# Designing a nanobody against YedF

The target is the selenium metabolism protein YedF from Eubacteriales.

Target sequence: MKEEKLKEVAIIESDNLVISITDDVLGGGDMELGKTLMKSYIYALTEVDPKPNTIIFINKGVFLATENSPVLESLKTLEDQGVEILSCGTCLNFYELKEKLMAGTVSNMYTIVEKLNKARNSIKI

Starting nanobody (both chains numbered sequentially): QVQLVESGGGLVQAGGSLRLSCAASRSYKGVAAMGWYRQAPGKQRELVADIFVVGKIRYADSVKGRFTIARDNAKNTAYLQMNSLKPEDTAVYYCNAESDLQRNGELWGQGTQVTVSS

The predicted pose of the binder on its target:
Amino acid sequence: MKEEKLKEVAIIESDNLVISITDDVLGGGDMELGKTLMKSYIYALTEVDPKPNTIIFINKGVFLATENSPVLESLKTLEDQGVEILSCGTCLNFYELKEKLMAGTVSNMYTIVEKLNKARNSIKI
Amino acid sequence: QVQLVESGGGLVQAGGSLRLSCAASRSYKGVAAMGWYRQAPGKQRELVADIFVVGKIRYADSVKGRFTIARDNAKNTAYLQMNSLKPEDTAVYYCNAESDLQRNGELWGQGTQVTVSS
């Protein structure tokens, strides 16, 4: 019984999905469409199962987790659903956004690389 | 464990100068930022200056033009040159460092007292 619960937890965590988001626009095409698609993508994550274990914002992606972002409500919903949200601290500092972070926590490249390397599946957006 | 080693504090007359140093002990690689914060009695800790590995430097408005921060990346050492010191600069100065290359990469020094007499 105890061993079966540990295997059940391990199977769930073995799917360990990590999503990294490196821009505040989805795709390299039209910028207005890309902004709309990013908003839709983050919202859809709140509706679709299974959830990622971790979402990581890097570079311009960090804007999505800060003040005035159109996706803050969805990100807070994802946190409530148990999704870990991390933003690159160096990136936040560069853009002068560290004190403006409204969802998730500050992280660093060591932790980001560790999360990505340990993921069973990772998606870069 | 990596530690920050601070030096250079002390007592100085108004108008004088001090140079603070802050070095990370061995193997603290990938230092993304180093700098100083200060705390005067009864006040909150405030940023004085910091310098990022990408060359960005920040200064508190109260010290711009009087303090200069520099960094020696090879030694993982930051220096704060404090010129034209005023009594209001009296505080405990805390070194801070951030690393992108280790878990729990934020470090704080124990602080050094700077006292500026009139």
């Amino acid at each position: 019984m105890k061993e079966e619960k540990l295997k059940e937890v391990a199977i769930i965590e073995s799917d360990n999905l990590v999503i990294s988001i490196t821009d505040d626009v989805l795709g390299g095409g039209d910028m207005e469409l890309g902004k709309t698609l990013m908003k839709s993508y983050i919202y859809a994550l709140t509706e679709v199962d299974p959830k990622p274990n971790t979402i990581i914002f890097i570079n311009k992606g960090v804007f999505l987790a800060t003040e005035n972002s159109p996706v803050l409500e969805s990100l807070k919903t994802l946190e409530d659903q148990g999704v870990e949200i991390l933003s690159c601290g160096t990136c936040l500092n560069f853009y002068e956004l560290k004190e403006k972070l409204m969802a998730g926590t500050v992280s660093n490249m060591y932790t980001i690389v560790e999360k990505l390397n340990k993921a069973r599946n990772s998606i870069k957006i | 464990q990596v530690q920050l080693v601070e030096s250079g504090g002390g007592l100085v007359q108004a108008g004088g100068s001090l140079r603070l140093s802050c070095a990370a002990s061995r193997s603290y690689k990938g230092v993304a930022a180093m700098g100083w914060y200060r705390q005067a009695p009864g006040k909150q800790r405030e940023l004085v200056a910091d310098i990022f590995v990408v060359g960005k430097i920040r200064y508190a408005d109260s010290v711009k033009g009087r303090f200069t921060i520099a960094r020696d990346n090879a030694k993982n050492t930051a220096y704060l040159q404090m010129n034209s010191l005023k009594p209001e600069d009296t505080a405990v100065y805390y070194c801070n460092a951030e690393s992108d290359l280790q878990r729990n990469g934020e470090l704080w020094g124990q602080g050094t007292q700077v006292t500026v007499s009139s």

All structures and binding changes here are computed predictions, not observations.

## Mutant 1

Problem: Does F52Y+D100I+R103K bring stronger binding than the starting design, the current lead?

Solution: No, predicted binding weakens. Originally, CDR2's Phe52 rests against target Asn93. In CDR3, Asp100 hydrogen-bonds to target Thr90 and the backbone of Met109 and Tyr110, while Arg103 lies against target Tyr110 and forms a salt bridge with Glu114. The mutant cannot be placed reliably, and no single replacement can be blamed.

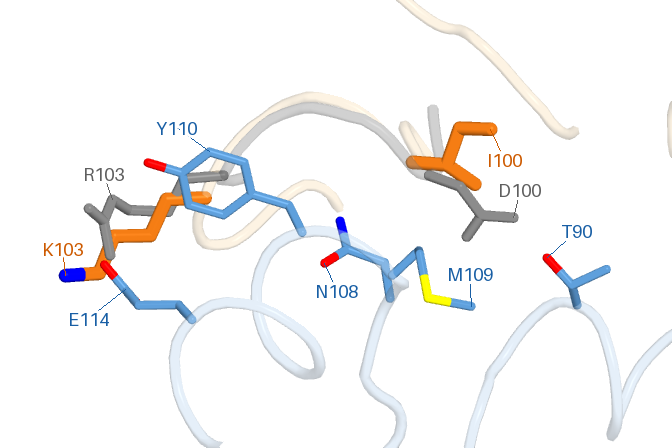
D100I and R103K near target Thr90, Met109, Tyr110 and Glu114, with old side chains gray, new ones orange and target residues blue. The close-ups each come from a single predicted structure, whose polar contacts are dashed; only those that persist from model to model count as bonds in the text.

## Mutant 2

Problem: Would Q102Y bind more weakly or more strongly than the current lead?

Solution: Probably neither; the prediction is roughly equal. This CDR3 position hydrogen-bonds to target Asn108 through its backbone, which tyrosine does as readily as glutamine.

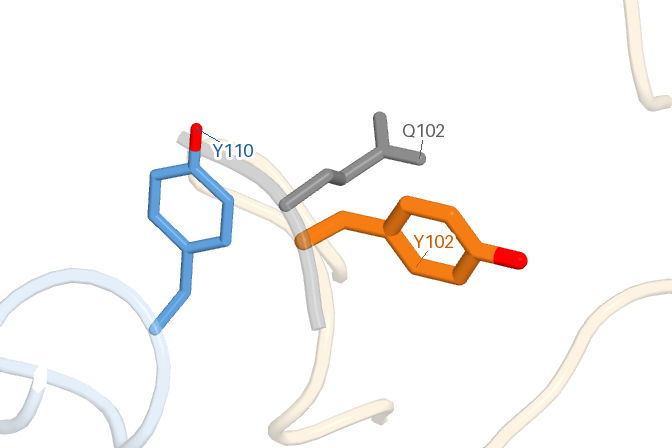
Q102Y beside target Tyr110.

## Mutant 3

Problem: Evaluate F52I+G105W against the current lead.

Solution: It is predicted to match the lead. Ile52 keeps phenylalanine's contact with target Asn93. Where CDR3's Gly105 only grazes target Asn108, tryptophan spreads over Gly89, Lys98 and the Val106–Asn108 strand. Binder Val53 also reaches target Thr90, yet the added contact brings no net gain.

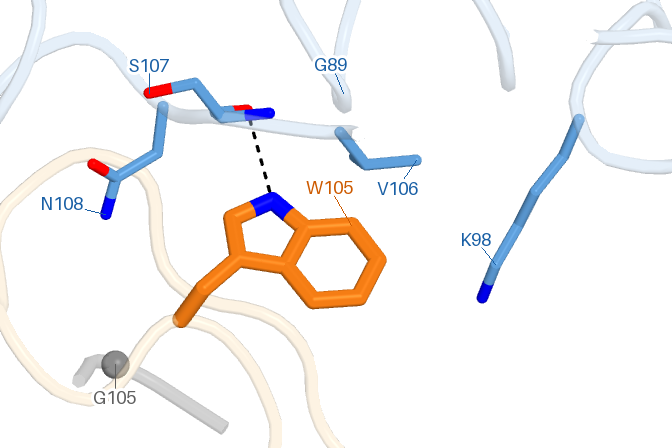
G105W with target Gly89, Lys98, Val106, Ser107 and Asn108.

## Mutant 4

Problem: How does D100Y fare compared with the current lead?

Solution: It fares worse in the prediction. Asp100 fits against target Thr90, Met109 and Tyr110, whereas the tyrosine mutant finds no dependable binding arrangement. The ring may be too bulky for this site.

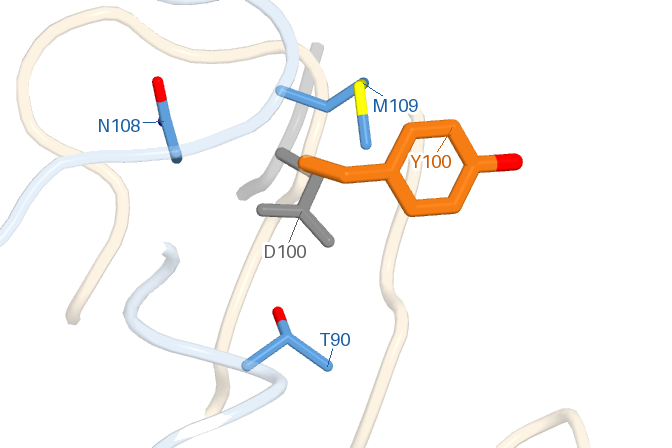
D100Y near target Thr90, Asn108 and Met109.

## Mutant 5

Problem: Report the expected binding of D100I+Q102W relative to the current lead.

Solution: Likely comparable. Ile100 trades aspartate's side-chain hydrogen bonding for nonpolar contact with target Thr90 and Met109, and its backbone bonds to Met109 instead of Tyr110. Trp102 loses the bond to target Asn108.

Binder Glu98 leaves target Lys98 to bond with Thr90, and binder Arg58 bonds to the target's Asn93 backbone, perhaps compensating. Isoleucine at 100 can evidently be accommodated in some combinations.

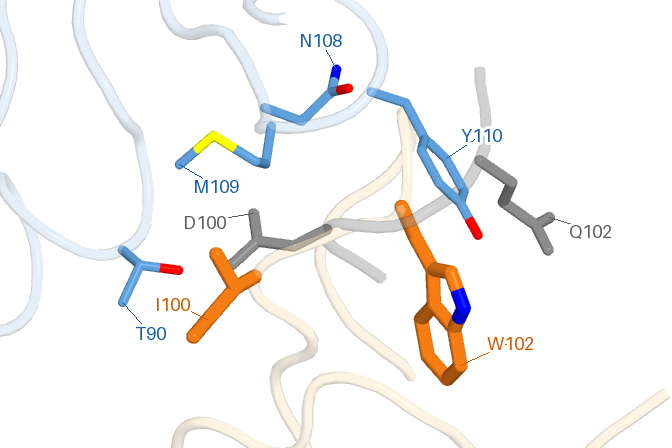
D100I and Q102W with target Thr90, Asn108, Met109 and Tyr110.

## Mutant 6

Problem: Can I make G105D without losing binding?

Solution: Yes, predicted binding holds steady. Glycine's faint contact with target Asn108 disappears, and aspartate finds no lasting partner. Binder Leu101 gains contact with target Met109, while binder Asp100 and Gln102 lose hydrogen bonds to Met109 and Asn108, respectively. The starting design remains the lead.

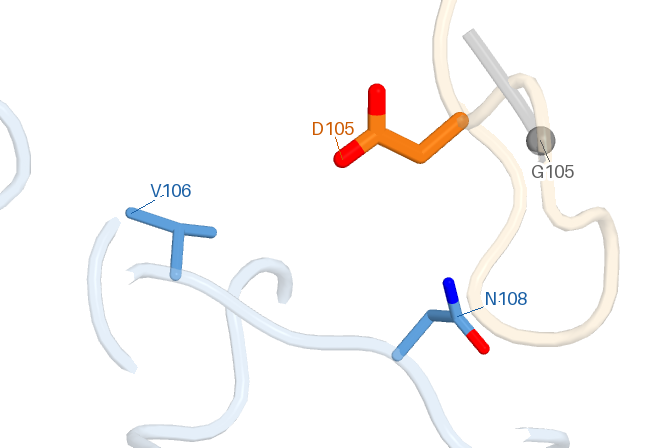
G105D near target Val106 and Asn108.

## Mutant 7

Problem: Does A33V+V54F+R58H bring stronger binding than the current lead?

Solution: Yes, far stronger binding is predicted, and this becomes the lead. CDR1's Val33 reaches target Asn93, where alanine has no steady contact. In CDR2, Phe54 replaces valine against target Phe94. His58, unlike the unengaged arginine, hydrogen-bonds to that residue's backbone and nestles against Phe94 and Glu96.

Framework Tyr37 now bonds to target Asn93 and touches Lys98 and Glu99. Binder Lys56 loses its bonds to target Phe94 and Glu96, and binder Glu98 its salt bridge to target Lys98. A closer fit around the Asn93–Phe94 helix plausibly outweighs these losses, though no one replacement can take the credit.

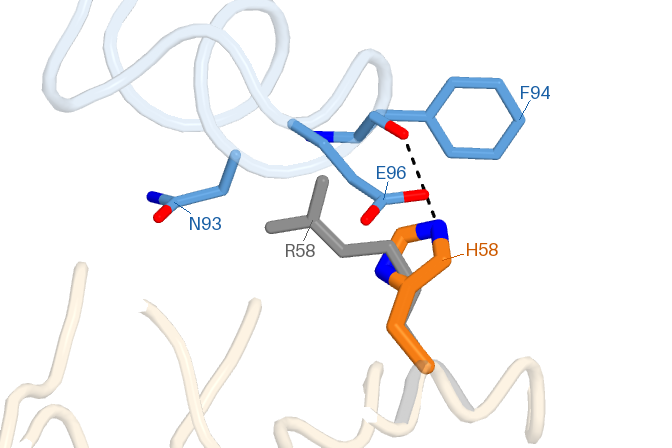
R58H with target Asn93, Phe94 and Glu96, the old binder overlaid on the new pose.

## Mutant 8

Problem: Would H58N bind more weakly or more strongly than the current lead?

Solution: More weakly, according to the prediction. Asparagine still touches target Glu96, but shifts its hydrogen bond from the Phe94 backbone to that of Asn93 and loses contact with Phe94. Histidine's ring probably suits this spot because it supplies both a hydrogen bond and a flat surface.

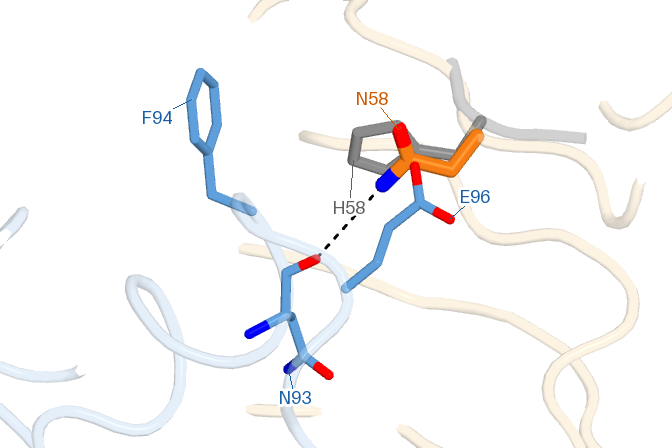
H58N with target Asn93, Phe94 and Glu96.

## Mutant 9

Problem: Evaluate D100E+N104E against the current lead.

Solution: It is predicted to outperform the lead and takes its place. Glu100 preserves aspartate's contacts with target Thr90, Met109 and Tyr110 and adds a hydrogen bond to the Met109 backbone, which the previous lead lacks. Longer reach may help. CDR3 position 104 has no steady contact before or after, but its contribution cannot be separated.

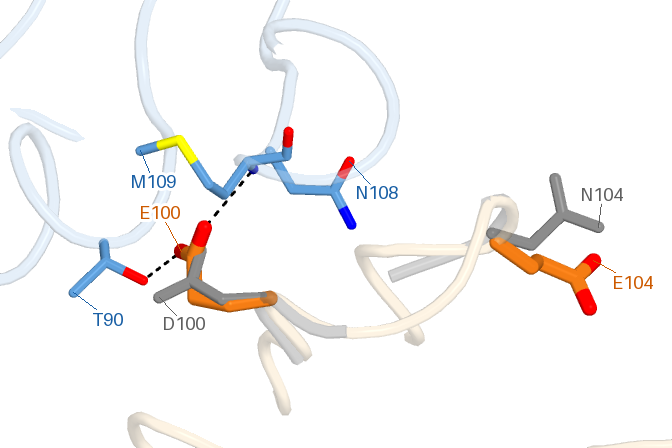
D100E and N104E with target Thr90, Asn108 and Met109.

## Mutant 10

Problem: How does E100L+L101G+R103K fare compared with the current lead?

Solution: Its predicted binding is far worse. Leu100 touches target Thr90 and bonds backbone to backbone with Met109 and Tyr110, but cannot make glutamate's side-chain hydrogen bonds. Lys103 stays against target Tyr110 without the Glu114 salt bridge. Gly101 removes a side chain that only skims the target, yet may loosen CDR3. Any of these could contribute.

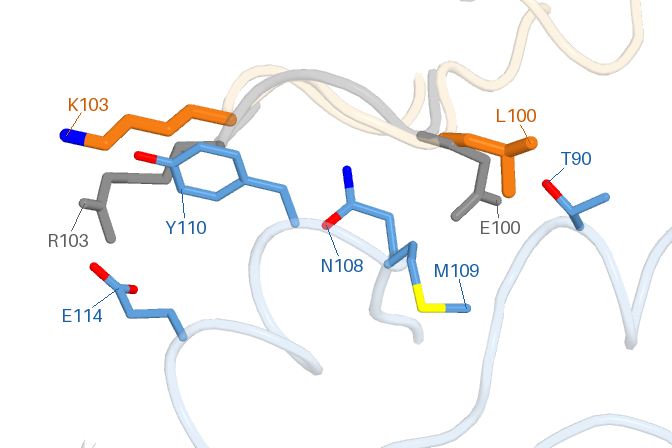
E100L and R103K with target Thr90, Met109, Tyr110 and Glu114.

## Mutant 11

Problem: Report the expected binding of D50P relative to the current lead.

Solution: Likely impaired. Both residues at this CDR2 position merely brush target Asn93. However, binder Val33 and Tyr37 lose their hold on Asn93, and Tyr37 also leaves target Lys98. New contacts from binder Glu98 to target Asn93 and binder Glu100 to target Asn108 apparently fall short. Proline may distort the backbone supporting this face.

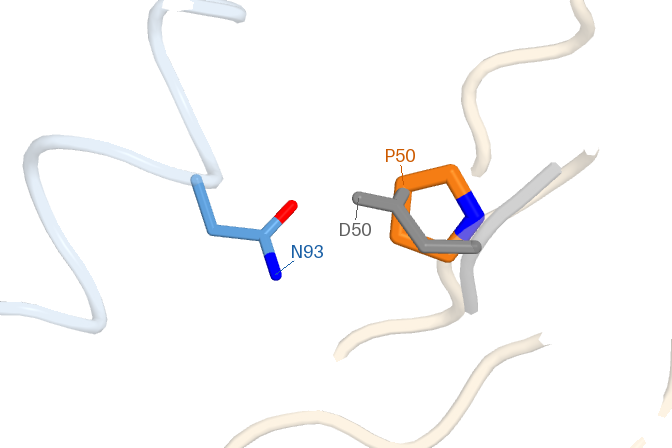
D50P beside target Asn93.

## Mutant 12

Problem: Can I make E98L without losing binding?

Solution: Yes, predicted binding improves, making this the lead. CDR3's Glu98, no longer paired with target Lys98, lies against Gly89. Leucine covers both target Gly89 and Thr90, and binder Asp50 gains a hydrogen bond to target Asn93. A nonpolar side chain probably suits this helix surface better than an unpaired charge.

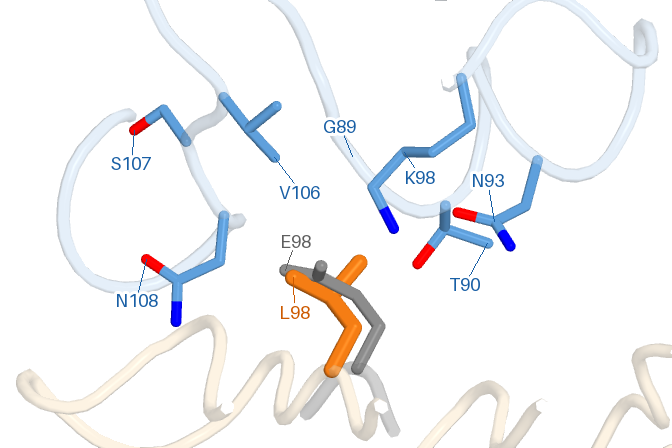
E98L with target Gly89, Thr90, Asn93, Lys98 and Val106–Asn108.

## Mutant 13

Problem: Does Q102E bring stronger binding than the current lead?

Solution: No; predicted binding matches the lead, which stays. The backbone bond to target Asn108 survives, although binder Leu98 loses contact with target Thr90. Again, the side chain at 102 seems to matter little.

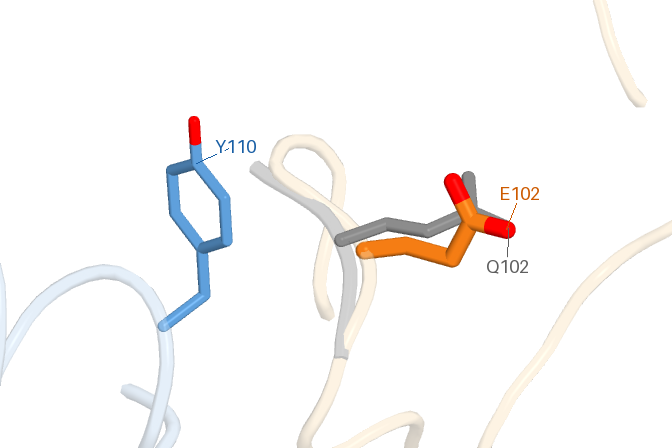
Q102E beside target Tyr110.

## Mutant 14

Problem: Would V53S bind more weakly or more strongly than the current lead?

Solution: Probably neither; the prediction is about level. Neither valine nor serine at this CDR2 position engages the target consistently, so the added polarity has little to act on.

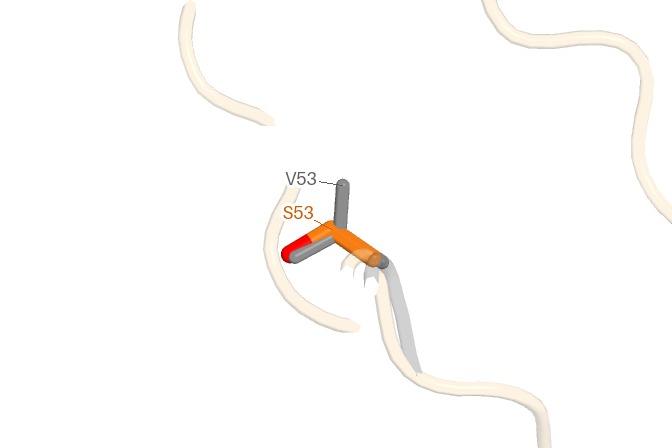
V53S, with no target residue close enough to be drawn.

## Mutant 15

Problem: Evaluate E100N+L101Y+R103M against the current lead.

Solution: It is predicted to match the lead, which is retained. Asn100 reproduces glutamate's contacts with target Thr90, Met109 and Tyr110, suggesting that charge is not essential here. Tyr101, like leucine, remains peripheral. Met103 lies against target Tyr110 but loses arginine's hydrogen bond to it and the Glu114 salt bridge, so those links appear dispensable in this combination.

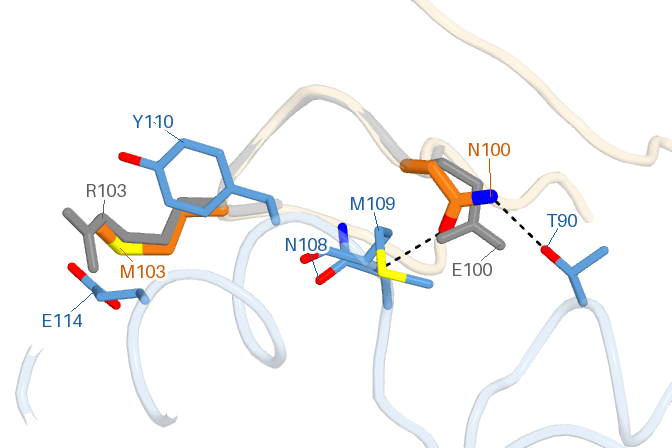
E100N and R103M with target Thr90, Met109, Tyr110 and Glu114.

## What this target wants

The best design is mutant 12, carrying A33V+V54F+R58H+E98L+D100E+N104E, with predicted binding far better than the start.

Final sequence: QVQLVESGGGLVQAGGSLRLSCAASRSYKGVAVMGWYRQAPGKQRELVADIFVFGKIHYADSVKGRFTIARDNAKNTAYLQMNSLKPEDTAVYYCNALSELQREGELWGQGTQVTVSS

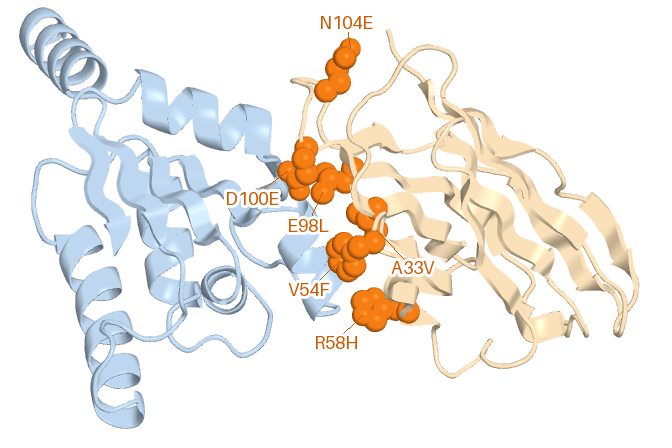
The final complex, with the target pale blue, the binder pale orange and side chains that differ from the start as orange spheres.

The predictions favor a close fit around the target's Gly89–Phe94 helix. Binder Leu98 supplies nonpolar cover for Gly89 and Thr90, while binder Val33, Tyr37 and Asp50 meet Asn93. The binder's Phe52, Phe54 and His58 rings gather around target Phe94, with histidine preferred over asparagine.

Along target Asn108–Tyr110, they favor backbone hydrogen bonds from CDR3 and a polar side chain at binder position 100, such as glutamate or asparagine, that bonds to target Thr90 and Met109. Binder Arg103 covers target Tyr110, though methionine can serve in combination. Binder positions 53, 102 and 105 appear tolerant.

The predictions disfavor tyrosine at binder position 100 and proline at 50. Lysine at 103 warrants caution, since both mutants containing it fare worse, although it is never tested alone.